Engineer: The target is a non-specific lipid-transfer protein from Linum.

Target sequence: MISQSATRSDAAVVGCNDVRSKAGPCLSYAEGKGDQNTVPPACCDGMRNISAEAKTVEDKKGVCNCLRQVFQMFKKGLVDSWLQQIPGRCGVDVPFKLSIDADCDRFDIETPLV

Starting binder: MTREERIVARKLRRVRREYRRLHRLGQATDAAVEAHIQQLLELVRIAQDELGNDELVDQIQALYMEIISNQ

Modelled complex:
Amino acid sequence: MISQSATRSDAAVVGCNDVRSKAGPCLSYAEGKGDQNTVPPACCDGMRNISAEAKTVEDKKGVCNCLRQVFQMFKKGLVDSWLQQIPGRCGVDVPFKLSIDADCDRFDIETPLV
Amino acid sequence: MTREERIVARKLRRVRREYRRLHRLGQATDAAVEAHIQQLLELVRIAQDELGNDELVDQIQALYMEIISNQ
């Protein structure tokens, strides 16, 4: 009996290959390379695209878990203070703390855009 | 190099060879890439958390970046 449902639901529509690809340009900055005040434009674009795709709470949890895998891959080289600055410097609303210690079961929930 | 380090290095060489062959043939599908990434995540966990071998971590990360850049 195949456990994969043949019918796709809209839950968790964001795939980890997509998240990894769009977040990739952020890695050099997150490793403390370059100017702290200048997040690469491709990183900001990728984060915006991820944010726009992750519409439900379940999508956002999926994105968070995918990003945790990326953080696990690069844990040794990441500079957490630079990583945490990415949402603010890009002007992207990320509903969880973008940090090596991200908690994907607890969202600080305001997604305010004016 | 310890026996455990040699095992990780051998597995990494195999993943690298398999990925590069599939990529050359235009057969690095999303499913194949996901499987290779999961293998690399296991290897990096072992290299970093169990072995403390920075050189192996660097090599694993390099292949990860190669795969991601080719997406």
């Amino acid at each position: 009996m195949i456990s994969q449902s043949a019918t796709r639901s809209d839950a968790a529509v964001v795939g980890c290959n997509d998240v990894r690809s769009k977040a990739g340009p952020c890695l050099s900055y997150a490793e403390g390379k370059g100017d702290q005040n200048t997040v690469p434009p491709a990183c900001c674009d990728g984060m915006r695209n991820i944010s726009a795709e992750a519409k439900t709470v379940e999508d956002k949890k999926g994105v968070c878990n995918c990003l945790r895998q990326v953080f696990q891959m690069f844990k040794k080289g990441l500079v957490d203070s630079w990583l945490q600055q990415i949402p603010g410097r890009c002007g992207v609303d990320v509903p969880f703390k973008l940090s090596i210690d991200a908690d994907c079961d607890r969202f600080d929930i305001e997604t305010p855009l004016v | 190099m310890t026996r455990e380090e040699r095992i990780v290095a051998r597995k990494l060489r195999r993943v690298r060879r398999e990925y590069r062959r599939l990529h050359r043939l235009g057969q690095a599908t999303d499913a194949a890439v996901e499987a290779h990434i999961q293998q690399l995540l296991e290897l990096v966990r072992i290299a970093q958390d169990e072995l403390g071998n920075d050189e192996l971590v660097d090599q694993i990360q390099a292949l990860y970046m190669e795969i991601i850049s080719n997406q």

Analyst: All structures and binding effects here are computed predictions, not measurements.

Engineer: Do the binder mutations Asp30Glu, Glu34Gln, Val44Ile and Gln61Leu together weaken binding?

Analyst: Yes, predicted binding is far weaker. Originally, Asp30 makes a backbone hydrogen bond to target Asn17, Glu34 forms a salt bridge with target Arg20, and Val44 rests on target Met73. Gln61 lies against target Met73 and Phe74, hydrogen-bonding to the Met73 backbone. The mutant has no reliable pose, so the cause is unclear. The starting design remains the current lead.

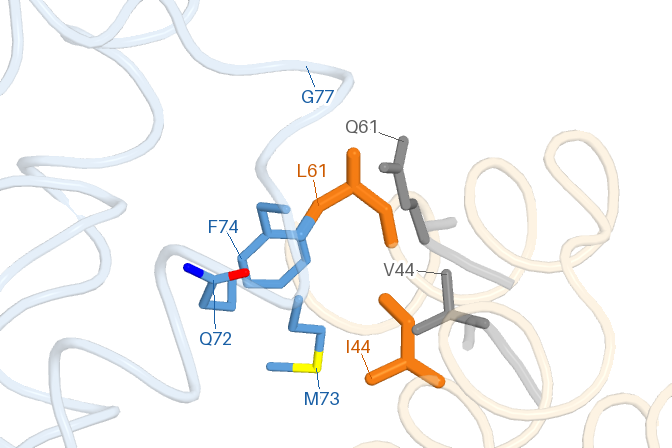
Gln61Leu and Val44Ile near target Gln72, Met73 and Phe74, with old side chains gray, new ones orange and target residues blue. Dashes in these pictures mark polar contacts in a single prediction; the text goes by what most predictions agree on, which may be fewer bonds.

Engineer: With Glu34Tyr, is binding tightened or loosened?

Analyst: Loosened, by the look of the prediction. This position on the binder's second helix trades its salt bridge with target Arg20 for packing against target Cys16. A neutral ring apparently cannot make up for the charge pair.

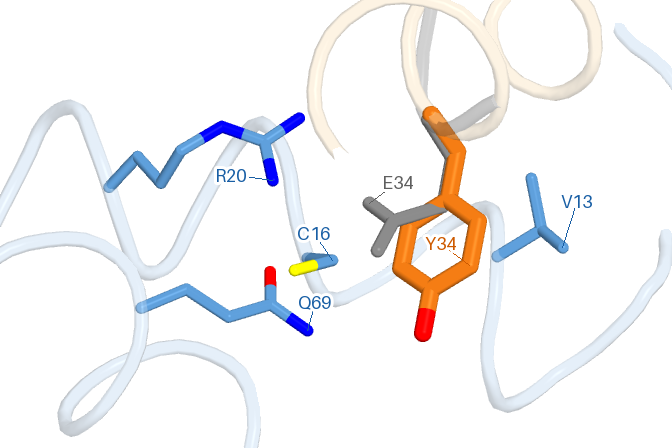
Glu34Tyr, with the old binder overlaid on the new pose, near target Val13, Cys16, Arg20 and Gln69.

Engineer: Could Glu34Thr give the binder a tighter hold?

Analyst: No, a looser hold is predicted. Short, uncharged threonine loses the bridge to target Arg20 and finds no lasting partner, again suggesting that the charge pair matters. Glu34 stays.

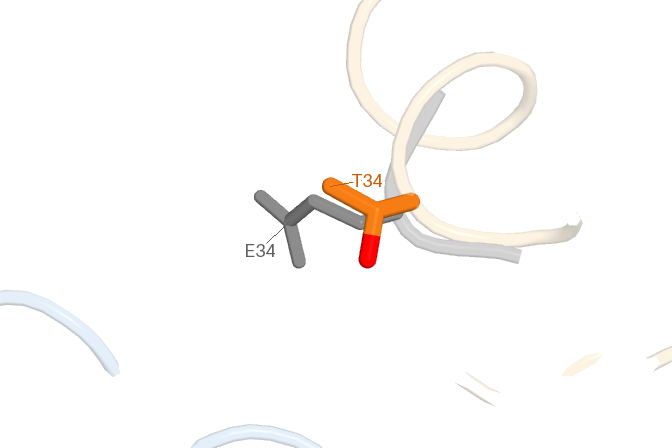
Glu34Thr, with the old binder overlaid on the new pose and no target residue near enough to draw.

Engineer: I'm worried Tyr64Phe might wreck binding. Should I be?

Analyst: No, it is predicted to enhance it. On the binder's third helix, tyrosine meets target Arg20, Met73 and Phe74. Phenylalanine keeps those and adds target Val70, so shedding the hydroxyl probably suits this largely nonpolar patch. The current lead now carries Phe64.

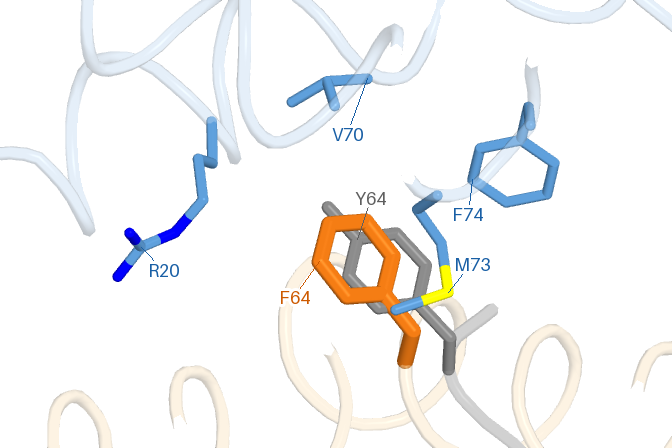
Tyr64Phe among target Arg20, Val70, Met73 and Phe74.

Engineer: Would Leu41Phe make the binder better?

Analyst: Probably not; it looks far worse in the prediction. Leucine, on the binder's second helix, touches target Gln69 and Met73, and phenylalanine reaches target Arg20 too. Those contacts don't explain the drop. Leu41 is kept this round.

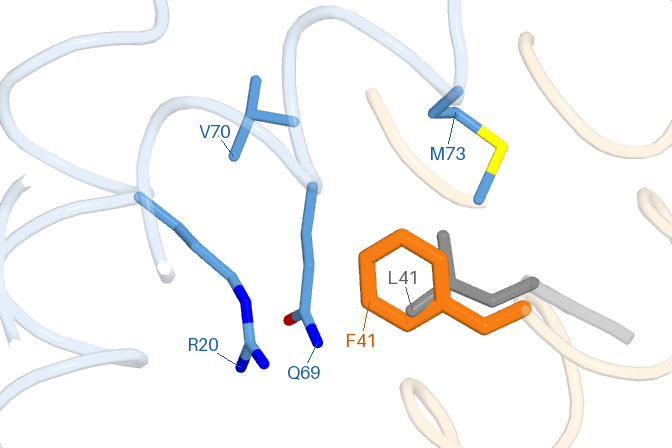
Leu41Phe beside target Arg20, Gln69, Val70 and Met73.

Engineer: Does Gln61Lys weaken binding?

Analyst: Yes, predicted binding falls sharply. On the binder's third helix, lysine still lies against target Met73 and Phe74 and gains a salt bridge with target Glu31, but the hydrogen bond to the Met73 backbone disappears. That may be a poor trade in this setting, and the current lead stands.

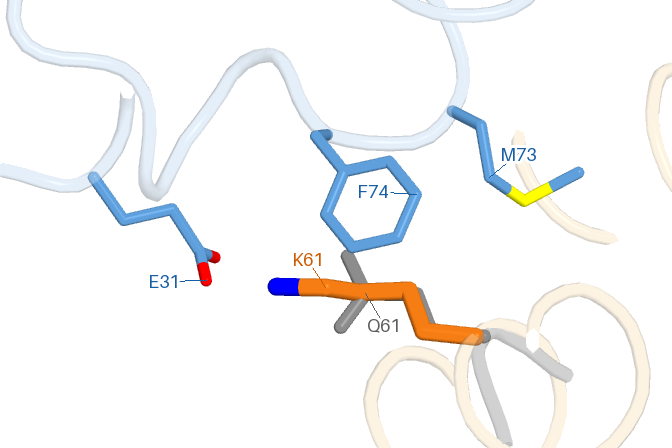
Gln61Lys near target Glu31, Met73 and Phe74.

Engineer: With Leu40Tyr, Leu41Gln, Val44Ala and Gln61Asn, is binding tightened or loosened?

Analyst: Greatly loosened, as modelled. All the original residues meet target Met73, though Leu40 only grazes it. Disturbing that mostly nonpolar cover may be costly, but the mutant cannot be placed reliably, so its contacts are unknown. The set is dropped.

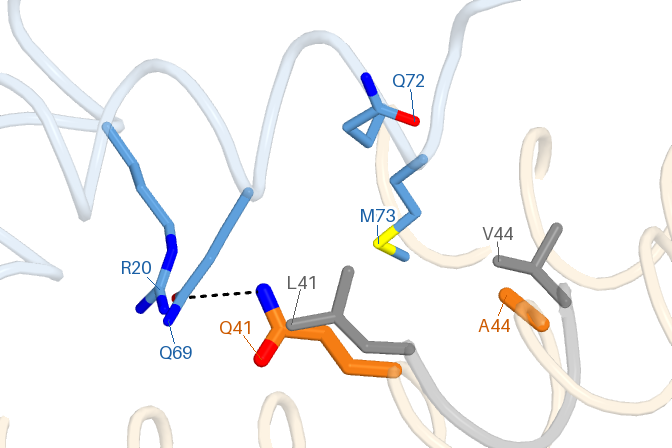
Leu41Gln and Val44Ala near target Arg20, Gln69, Gln72 and Met73.

Engineer: Could Leu41Ser give a tighter hold?

Analyst: No, the computed hold is looser. Serine hydrogen-bonds to target Gln69 but gives up leucine's packing there and on target Met73, while binder Phe64 loses target Arg20. A small polar group seems a poor substitute for that packing, so the current lead stays.

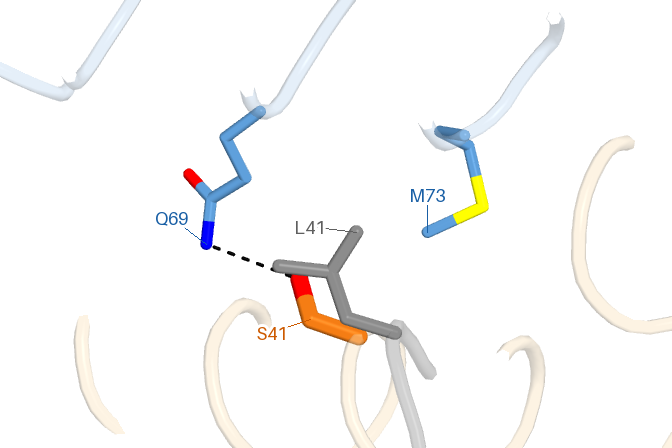
Leu41Ser beside target Gln69 and Met73.

Engineer: I'm worried that combining Leu41Phe, Val44Ala, Gly52Glu and Gln61Lys might wreck binding. Should I be?

Analyst: No, predicted binding improves, and all four join the current lead. Phe41 spans target Arg20, Gln69, Val70 and Met73. Ala44 keeps valine's contact with target Met73, and Lys61 again swaps the backbone hydrogen bond for a bridge to target Glu31. Loop position 52 makes no lasting contact before or after. Elsewhere, binder Gln38 gains a hydrogen bond to target Gln69, and binder Gln48 to the backbone of target Gln72, while binder Ile37 and Ile60 lose their packing on target Arg20 and Met73, respectively.

Leu41Phe and Gln61Lys each hurt alone, so context matters. Perhaps the smaller Ala44 lets the ring settle, but no round isolates that.

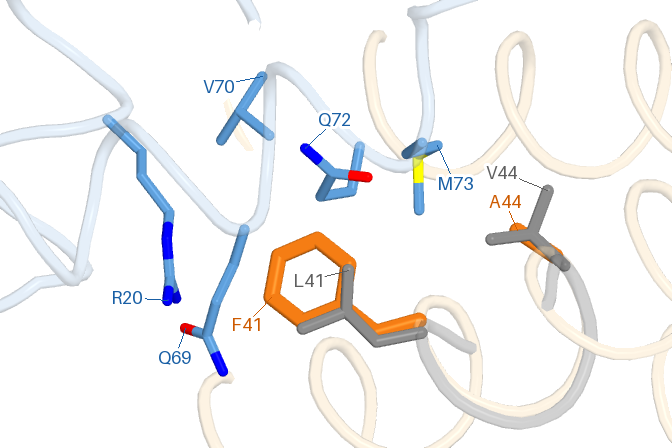
Leu41Phe and Val44Ala near target Arg20, Gln69, Val70, Gln72 and Met73.

Engineer: Would Phe41Ala make the binder better?

Analyst: Probably not; it is predicted to be worse. Alanine retains target Met73 but loses Arg20, Gln69 and Val70. Binder Lys61 also loses target Met73, and binder Met65 loses target Leu27. New contacts from binder Ile37 and Gln48 apparently cannot replace the ring's broad coverage, so Phe41 stays.

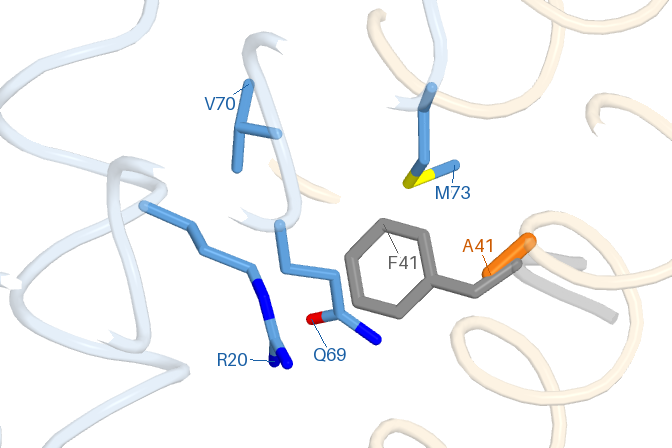
Phe41Ala beside target Arg20, Gln69, Val70 and Met73.

Engineer: Do Val57Pro, Lys61Ala, Phe64Tyr and Ile68Val weaken binding?

Analyst: Yes, a large loss is predicted. Along the binder's third helix, Ala61 keeps target Phe74 but loses Glu31 and Met73, Val68 rests on target Ser21 instead of Arg20, and Tyr64 keeps phenylalanine's partners. Pro57 loses a faint touch on target Met73 and may distort the helix. The effects can't be separated, and none of these mutations is kept.

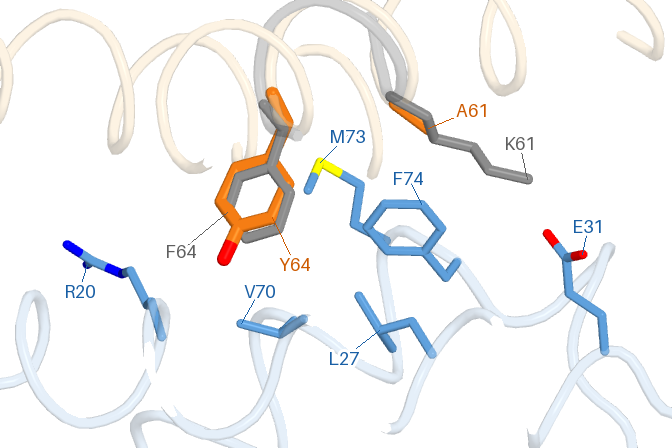
Phe64Tyr and Lys61Ala near target Arg20, Glu31, Val70, Met73 and Phe74.

Engineer: With Ile68Asn, is binding tightened or loosened?

Analyst: Loosened, going by the prediction. Isoleucine leans on target Arg20 and makes a backbone hydrogen bond to target Ser21. Asparagine still meets Arg20 and bonds to both backbones, and binder Ile37 regains Arg20. However, binder Phe41 loses that arginine and binder Lys61 loses its bridge to target Glu31. The new bonds may not repay those losses or the cost of stripping water from an amide. Ile68 stays.

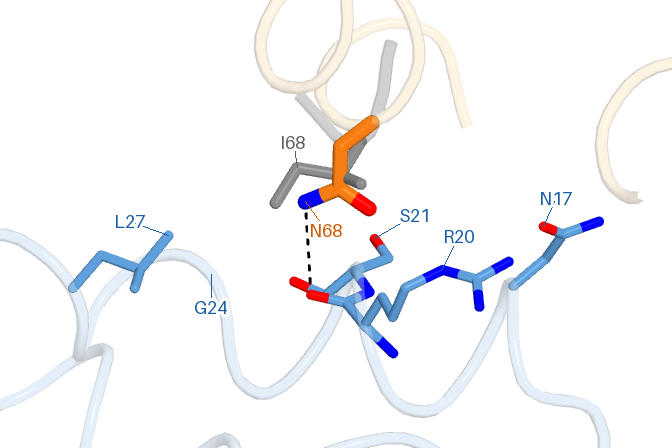
Ile68Asn near target Asn17, Arg20, Ser21, Gly24 and Leu27.

Engineer: Could Glu34Lys, Leu40Val, Phe41Leu and Val57Ala give a tighter hold?

Analyst: No, a much looser hold is expected. Lys34 only brushes target Asn17, and its positive charge cannot pair with target Arg20. Leu41 keeps just target Met73, which Val40 and Ala57 no longer graze, and binder Gln38 loses its bond to target Gln69. The lost bridge and ring are plausible causes, and the current lead stands.

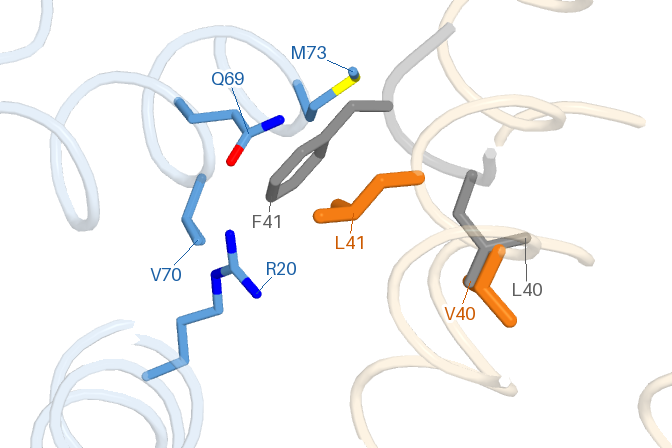
Phe41Leu and Leu40Val near target Arg20, Gln69, Val70 and Met73.

Engineer: Should I worry that Asp30Asn, Ile37Gln, Phe41Trp and Asp49Ser might wreck binding?

Analyst: Yes, binding is predicted to worsen greatly. Trp41 keeps phenylalanine's partners, and Gln37 trades a faint touch on target Arg20 for a hydrogen bond to target Ser21. But Asn30 loses target Asn17, and Ser49 loses the salt bridge to target Lys75. Binder Glu34, Gln38 and Gln48 also lose their links to target Arg20, Gln69 and Lys75, respectively. The thinner polar network probably contributes, and the set is discarded.

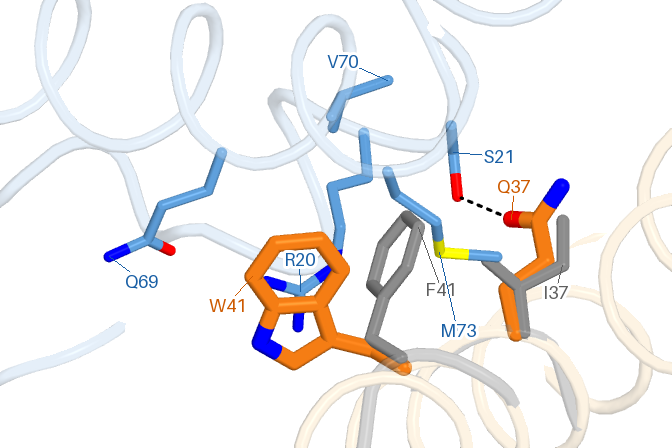
Phe41Trp and Ile37Gln, with the old binder overlaid on the new pose, near target Arg20, Ser21, Gln69, Val70 and Met73.

Engineer: Would Asp30Ile, Glu34Asp, Gln38Glu and Glu52Leu make the binder better?

Analyst: Probably not; the prediction is far worse. Ile30 loses the hydrogen bond to target Asn17. The shorter Asp34 meets target Val13 and Asn17, while Glu38 leaves target Gln69 and takes over the bridge to target Arg20. Position 52 still has no steady partner. Binder Asp49, Lys61 and Met65 lose their links to target Lys75, Glu31 and Leu27, respectively. Pairing the arginine seems insufficient by itself, and the current lead stays.

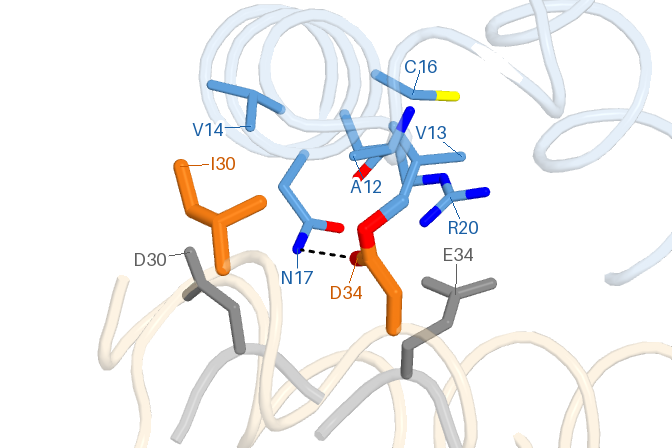
Glu34Asp and Asp30Ile near target Val13, Cys16, Asn17 and Arg20.

Engineer: Do Gln48Glu, Lys61Ile, Met65Lys and Ile68Leu weaken binding?

Analyst: Yes, modelled binding is much weaker. Glu48 lies against target Lys75 and Lys76 but lacks glutamine's hydrogen bonds to the backbone of target Gln72 and Met73. Ile61 keeps only target Phe74, while Lys65 takes over the bridge to target Glu31 and loses target Leu27. Leu68 retains target Arg20 without the bond to target Ser21. The lost bonds and packing may both matter, and none of these mutations carries forward.

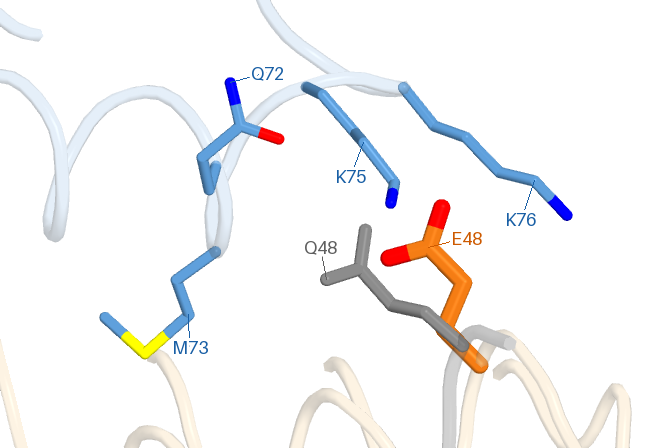
Gln48Glu near target Gln72, Met73, Lys75 and Lys76.

Engineer: Which design is best overall?

Analyst: The one with Leu41Phe, Val44Ala, Gly52Glu, Gln61Lys and Tyr64Phe. It is predicted to bind far better than the start, with a confidently modelled interface.

Final sequence: MTREERIVARKLRRVRREYRRLHRLGQATDAAVEAHIQQLFELARIAQDELENDELVDQIKALFMEIISNQ

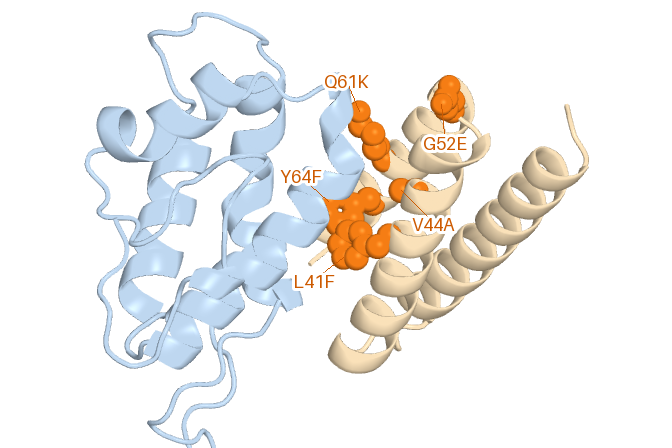
The final complex, with the target pale blue, the binder pale orange and side chains that differ from the start as orange spheres.

Engineer: What does this target want from a binder?

Analyst: The predictions favor nonpolar cover over target Val70, Met73, Phe74 and the side chain of Arg20. Phenylalanine beats tyrosine at binder position 64. At 41, phenylalanine is favored in the company of Ala44, Glu52 and Lys61, though not as a lone mutation. Binder Met65 and Ile68 extend that nonpolar surface.

Around it, the favored design matches charges: binder Glu34 with target Arg20, binder Asp49 and Asp54 with target Lys75 and Lys76, and binder Lys61 with target Glu31. Binder Asp30, Gln38 and Gln48 add hydrogen bonds. Of these polar residues, Glu34 has the clearest support from single mutations.

The predictions argue against removing the acid at 34, shrinking 41 to serine or alanine, or putting asparagine at 68. They also caution against trusting a new hydrogen bond or salt bridge without checking what is lost in exchange.